# Shaping a minibinder against a 4Fe-4S dicluster protein

The target, a 4Fe-4S dicluster domain-containing protein from Candidatus Fraserbacteria bacterium (possibly one domain of it): MERYPQGDWALVLESHRCKGCELCVESCPRQVLALNERDKVVIVKLEDCIFCGLCELRCPDFAIWLEKPVVLAEVAR

The starting design, a 90-residue minibinder: NRRRKFYYELKTMISRPFKLFMYRNFKSEEHQSKFREILHKIHSFFEDQFHEIFEKTPELQKSFDQFTSLRKRLFRRMERRFRRVIRRLL

The site centres on the target's stretch from Leu54 to Phe62, with Arg17, Lys19, Leu23, Glu26, Trp65 and Glu67 around it. Three binder helices meet this surface. All structures here, and all gains, losses and ties, are estimates from computation rather than measurements. Each candidate is made from the best design so far, called the template, and compared with it.

## The backbone around target Leu57

What does K19Y/F75L do to the starting design? It is expected to reduce affinity. In the template, binder Lys19 hydrogen-bonds to the backbone of target Glu56, Leu57 and Cys59 and lies against Phe62, while binder Phe75 rests on target Leu57 and Arg58. The candidate cannot be placed reliably, so its contacts are unknown. Tyrosine probably cannot serve several backbone carbonyls as lysine's ammonium group can, though either edit could be responsible.

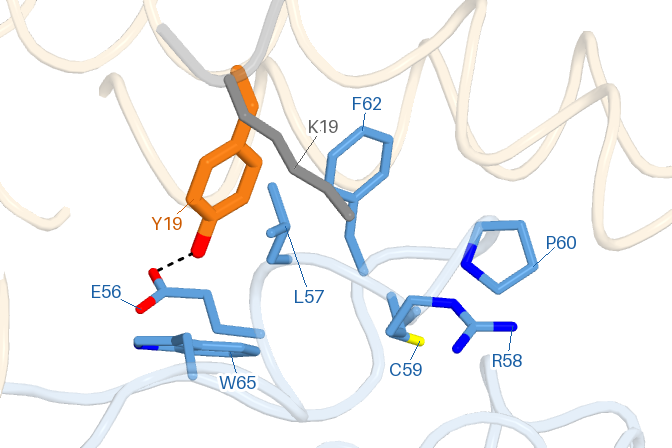
K19Y near target Glu56, Leu57, Cys59 and Phe62, with the old side chain gray, the new one orange and target residues blue. These views use one predicted model apiece and draw its polar contacts as dashes; the text goes by what most predictions agree on, which may be fewer bonds.

How does E9D/K19R compare? It too is expected to reduce affinity, and its placement is uncertain. Arginine keeps the charge at binder position 19, but its broad, flat tip may fit the backbone site poorly. Shortening binder Glu9 could also cost its contact with target Leu23.

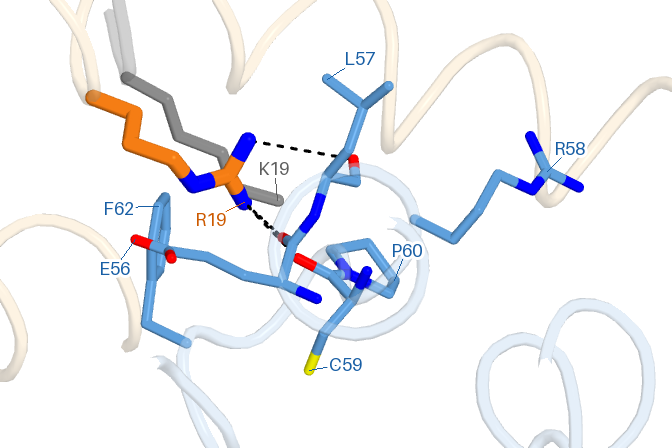
K19R beside target Glu56, Leu57, Cys59 and Phe62.

And K5D/K19Q/E29K? Reduced affinity is again expected, with no dependable model of the complex. Binder Asp5 puts an acid where lysine paired with target Glu26, Gln19 is uncharged, and Lys29 reverses the charge beside target Glu67. These failures together suggest that binder Lys19 matters, although it is never edited alone. The starting design remains the template.

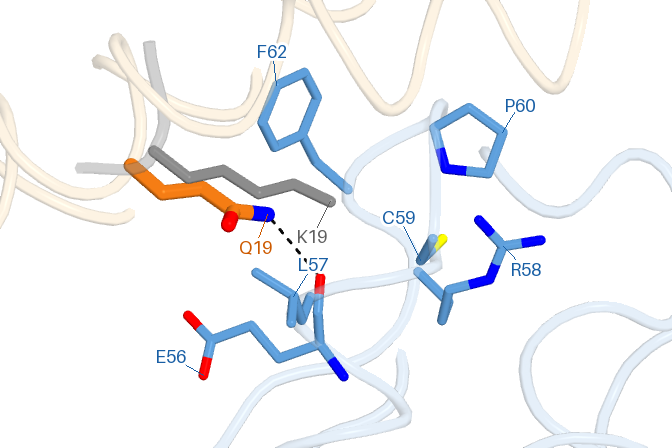
K19Q beside target Glu56, Leu57, Cys59 and Phe62.

## The edge near target Trp65 and Glu67

What comes of E29A alone? Affinity is expected to stay about the same, and the edit is not kept. Binder Glu29 touches target Glu67, acid against acid, whereas alanine makes no lasting contact. Relief from repulsion may be offset by lost packing.

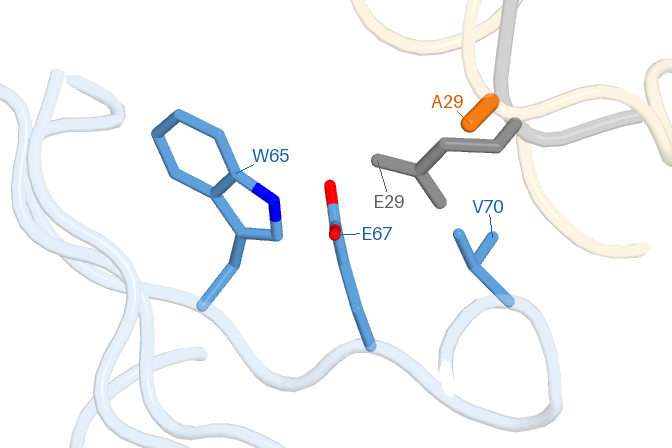
E29A near target Trp65, Glu67 and Val70.

What about S33N? This edit is expected to enhance affinity and enters the template. Binder Ser33 has no stable partner, but asparagine hydrogen-bonds to target Arg17 and lies against Trp65. The longer polar side chain apparently bridges a gap that serine leaves open.

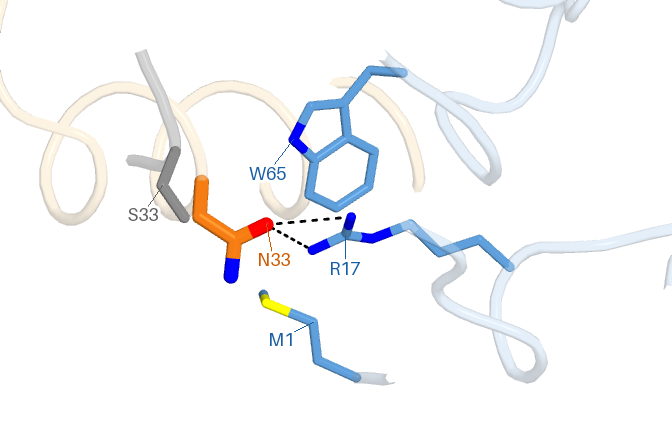
S33N with target Met1, Arg17 and Trp65.

## Around target Pro60 and Asp61

How does K11R/E29I fare? No appreciable change in affinity is expected, so the template stands. Binder Arg11 keeps lysine's contact with target Pro60 and adds a hydrogen bond to its backbone, but loses the salt bridge to Asp61. Binder Ile29 still touches target Glu67, trading away both the repulsion there and a salt bridge to Arg3.

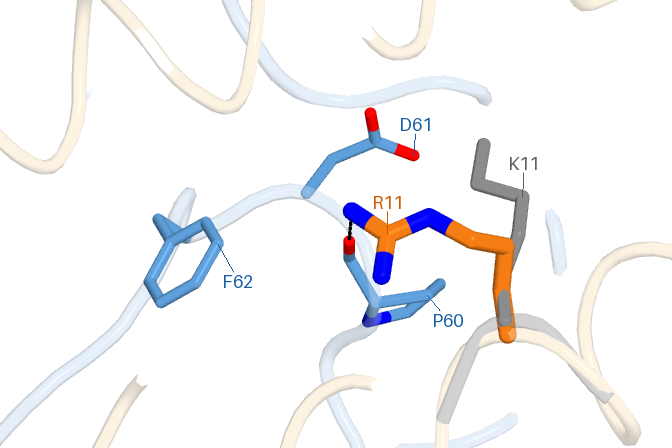
K11R beside target Pro60, Asp61 and Phe62.

What happens with K11R by itself? It is expected to enhance affinity and is carried forward. Binder Arg11 stays against target Pro60, without lysine's salt bridge to Asp61 or its unfavorable closeness to target Lys19. Elsewhere, binder Glu9 gains contact with target Leu23, and binder Glu37 with target His16. The benefit may lie in these small adjustments, and the comparison suggests that E29I cancels it in the previous candidate.

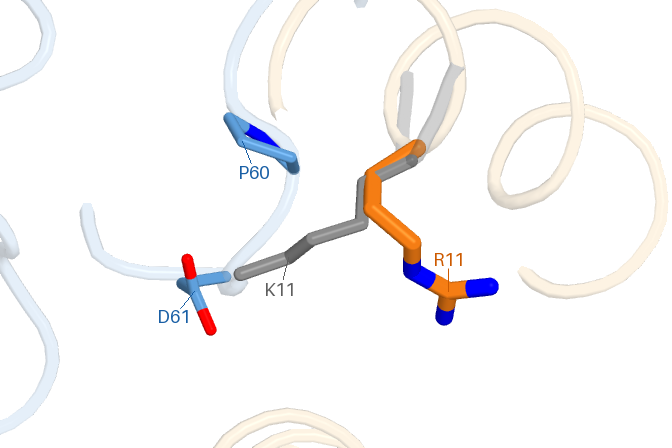
K11R beside target Pro60 and Asp61.

## The second helix and target Phe62

Where does R36F/E47V lead? It is expected to reduce affinity greatly, and no trustworthy binding arrangement emerges. In the template, binder Arg36 lies along target Phe62 and Trp65, and binder Glu47 forms a salt bridge with target Lys19. Arginine suits aromatic neighbors, and valine cannot pair with a charge, so either loss could explain the drop.

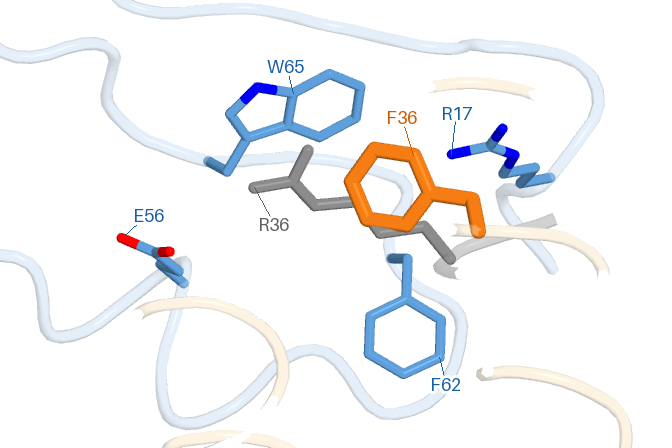
R36F among target Arg17, Glu56, Phe62 and Trp65.

## Contacts near target Leu23, Arg58 and Phe62

What is the effect of K5R/T12S? The pair is expected to enhance affinity, and both edits join the template. Binder Arg5 preserves the contact with target Leu23 and the salt bridge to Glu26, although it comes near the positive Arg58. Binder Ser12 keeps threonine's hydrogen bond to the target Arg58 backbone but no longer presses against that residue. Binder Arg87 also gains a hydrogen bond to the target Phe51 backbone. The helix may sit more comfortably, but neither edit can be credited alone.

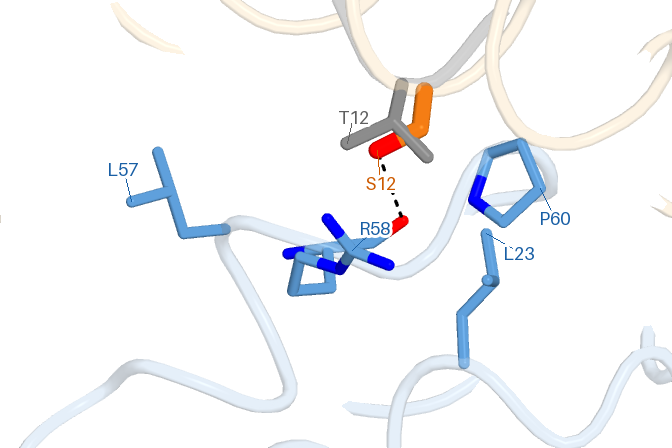
T12S near target Leu23, Leu57, Arg58 and Pro60.

How does E9L/E29F turn out? A reduction in affinity is expected. Binder Leu9 still meets target Leu23, and Phe29 touches target Glu67, but the glutamates' salt bridges to target Arg58 and Arg3 are gone. The added hydrophobic surface seems not to repay those losses.

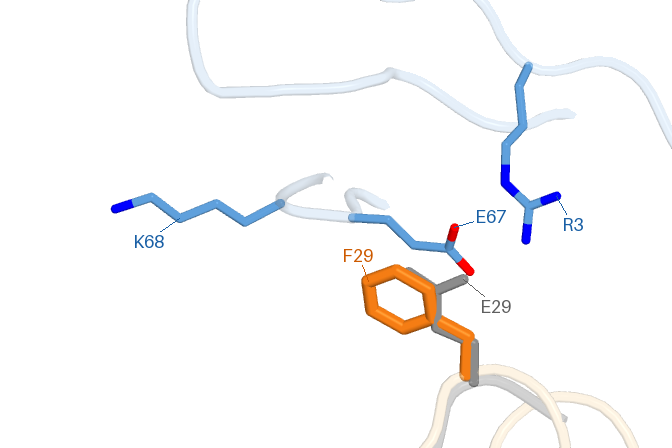
E29F near target Arg3, Glu67 and Lys68.

What does L39G do? It is expected to reduce affinity. Binder Leu39 covers part of target Phe62, which glycine hardly reaches. Binder His43 moves against the ring, apparently without making up the difference. Glycine may also destabilize the helix.

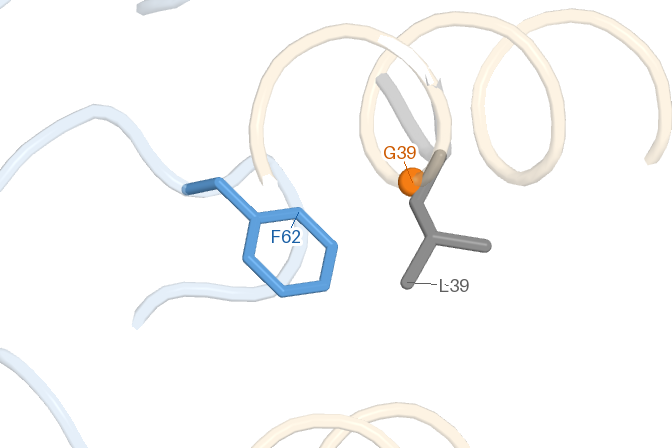
L39G opposite target Phe62.

And Y8E? Here affinity is expected to be sharply reduced. Binder Tyr8 spans target Lys19, Cys21 and Pro60, while glutamate touches only Cys21. Binder Arg5 and Glu9 also lose contact with target Leu23. The broad ring probably seats this end of the helix in a way that a flexible acid cannot.

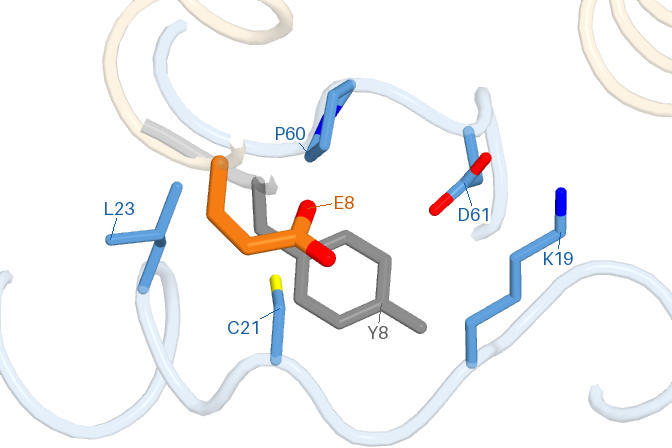
Y8E among target Lys19, Cys21, Leu23, Pro60 and Asp61.

What follows from R11M/S12F/E37Y? This combination is expected to reduce affinity by a large margin. Binder Met11 keeps contact with target Pro60 but cannot form the salt bridge to Asp61 that Arg11 makes in the current template. Binder Phe12 lies against target Leu57 and Arg58 without serine's backbone hydrogen bond. Binder Tyr37 only grazes target Arg17, giving up a salt bridge there and a hydrogen bond to His16. The binder shifts on the target, possibly pushed by the bulk at position 12, though the effects cannot be separated.

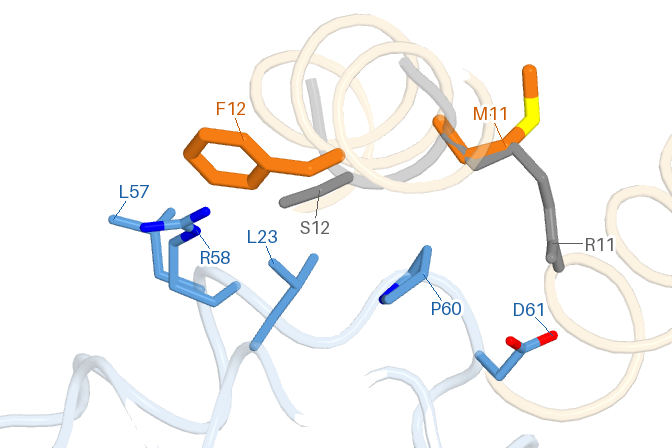
S12F and R11M near target Leu23, Leu57, Arg58, Pro60 and Asp61.

## The surface around target Arg17 and Asp61

How does R16E/E37D perform? Enhanced affinity is expected, and this candidate becomes the template. Binder Glu16 touches target Leu57 as arginine does, but removes a positive charge near target Arg58. Binder Asp37 retains the salt bridge to target Arg17 while dropping the hydrogen bond to His16. Binder Lys19 and Arg36 also gain contacts with target Glu56. Better charge matching is a plausible reason for the pair's gain.

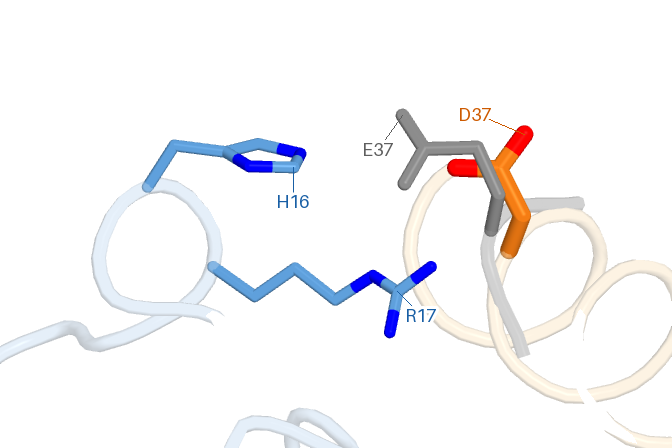
E37D beside target His16 and Arg17.

What about E29I/H40Y/H51L? These edits are expected to enhance affinity, and all three are kept. Binder Ile29 touches target Glu67, without glutamate's repulsion there or its salt bridge to Arg3. Binder Tyr40 lies against target Arg17 and Asp61, giving up histidine's hydrogen bonds to Asp61. Binder position 51 has no persistent target contact before or after. The larger ring at position 40 may help, since E29I brings no gain earlier, but no candidate isolates it.

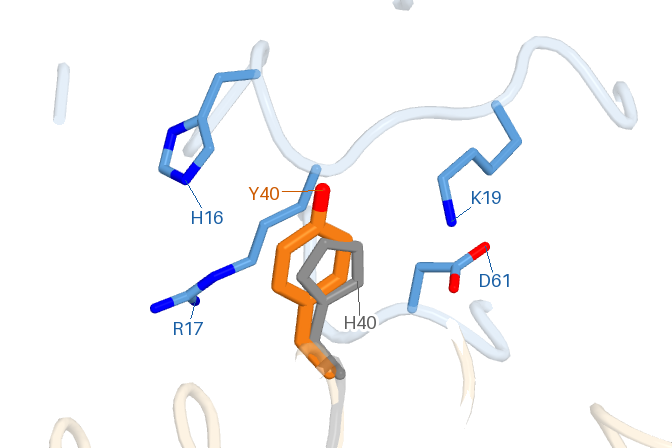
H40Y among target His16, Arg17, Lys19 and Asp61.

What does I42V/H43M/F50Q bring? It is expected to reduce affinity substantially. Binder His43 hydrogen-bonds to target Asp61, whereas methionine merely brushes Pro60, Asp61 and Phe62. Binder Phe75 and Met78 also lose contact with target Leu57. Binder positions 42 and 50 stay clear of the target, so altered packing within the binder may contribute alongside the lost hydrogen bond.

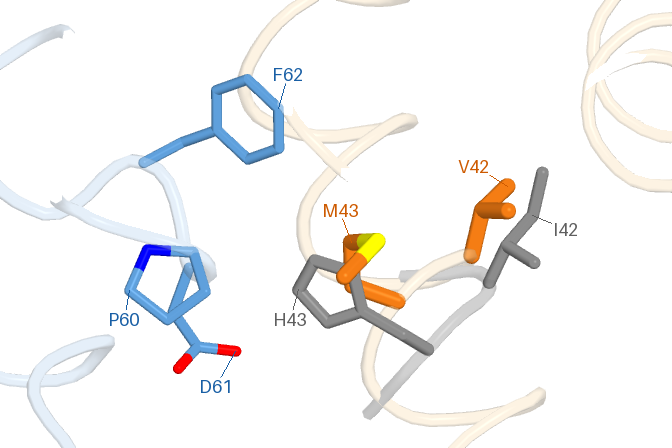
H43M and I42V near target Pro60, Asp61 and Phe62.

## The binder's third helix

What is the result of L60Y? Affinity is expected to be reduced, and the template is unchanged. Neither leucine nor tyrosine at binder position 60 holds a contact with the target, so the contacts do not explain the result.

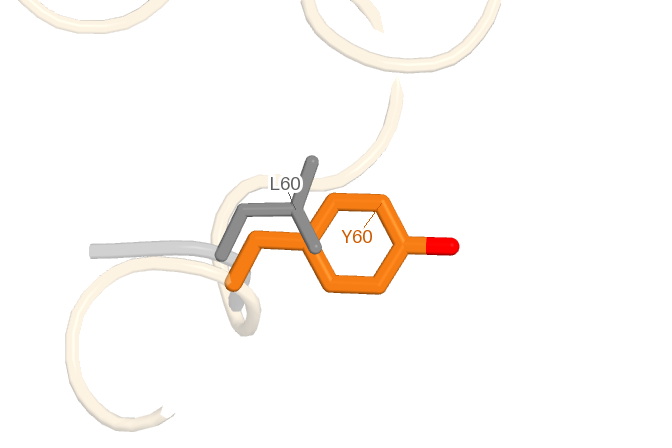
L60Y, with no target residue close enough to be drawn.

## What this target wants from a binder

The best design is the template reached with E29I/H40Y/H51L. It carries K5R/K11R/T12S/R16E/E29I/S33N/E37D/H40Y/H51L, has a confidently modelled interface, and is expected to have much higher affinity than the start.

Its sequence: NRRRRFYYELRSMISEPFKLFMYRNFKSIEHQNKFRDILYKIHSFFEDQFLEIFEKTPELQKSFDQFTSLRKRLFRRMERRFRRVIRRLL

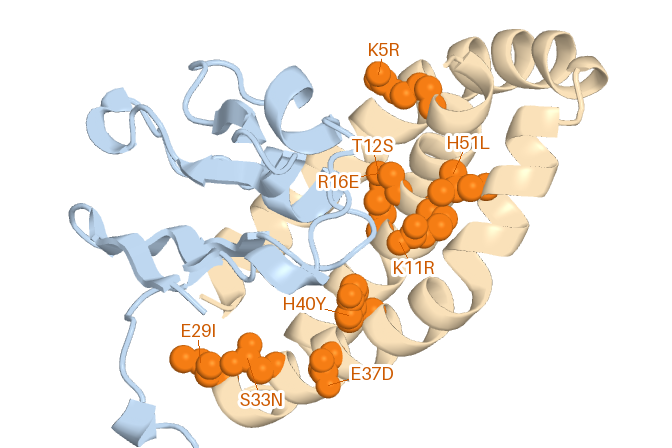
The final complex, with the target pale blue, the binder pale orange and side chains that differ from the start as orange spheres.

On the binder's first helix, the predictions favor lysine at 19 for the target backbone around Leu57, tyrosine at 8 over target Lys19 and Cys21, and arginine at 11 beside target Pro60 and Asp61. They are also consistent with a small hydrogen-bonding residue at 12, acids at 9 and 16 near target Arg58, and a positive residue at 5 for target Glu26.

On the second helix, they favor binder Leu39 against target Phe62 and asparagine at 33, although its contacts do not persist in the final model. Combined edits support binder Arg36 by target Glu56, Phe62 and Trp65, Tyr40 and an acid at 37 by target Arg17, His43 by target Asp61, and Glu47 by target Lys19. Binder position 29 appears tolerant. On the third helix, binder Phe75, Met78 and Phe82 cover target Leu57, though none is tested alone.

The predictions argue against replacing binder Lys19, stripping the packing at 8 or 39, adding bulk at 12, or swapping several charged contacts for hydrophobic ones at once. Even positions away from the target, such as binder Leu60, call for care.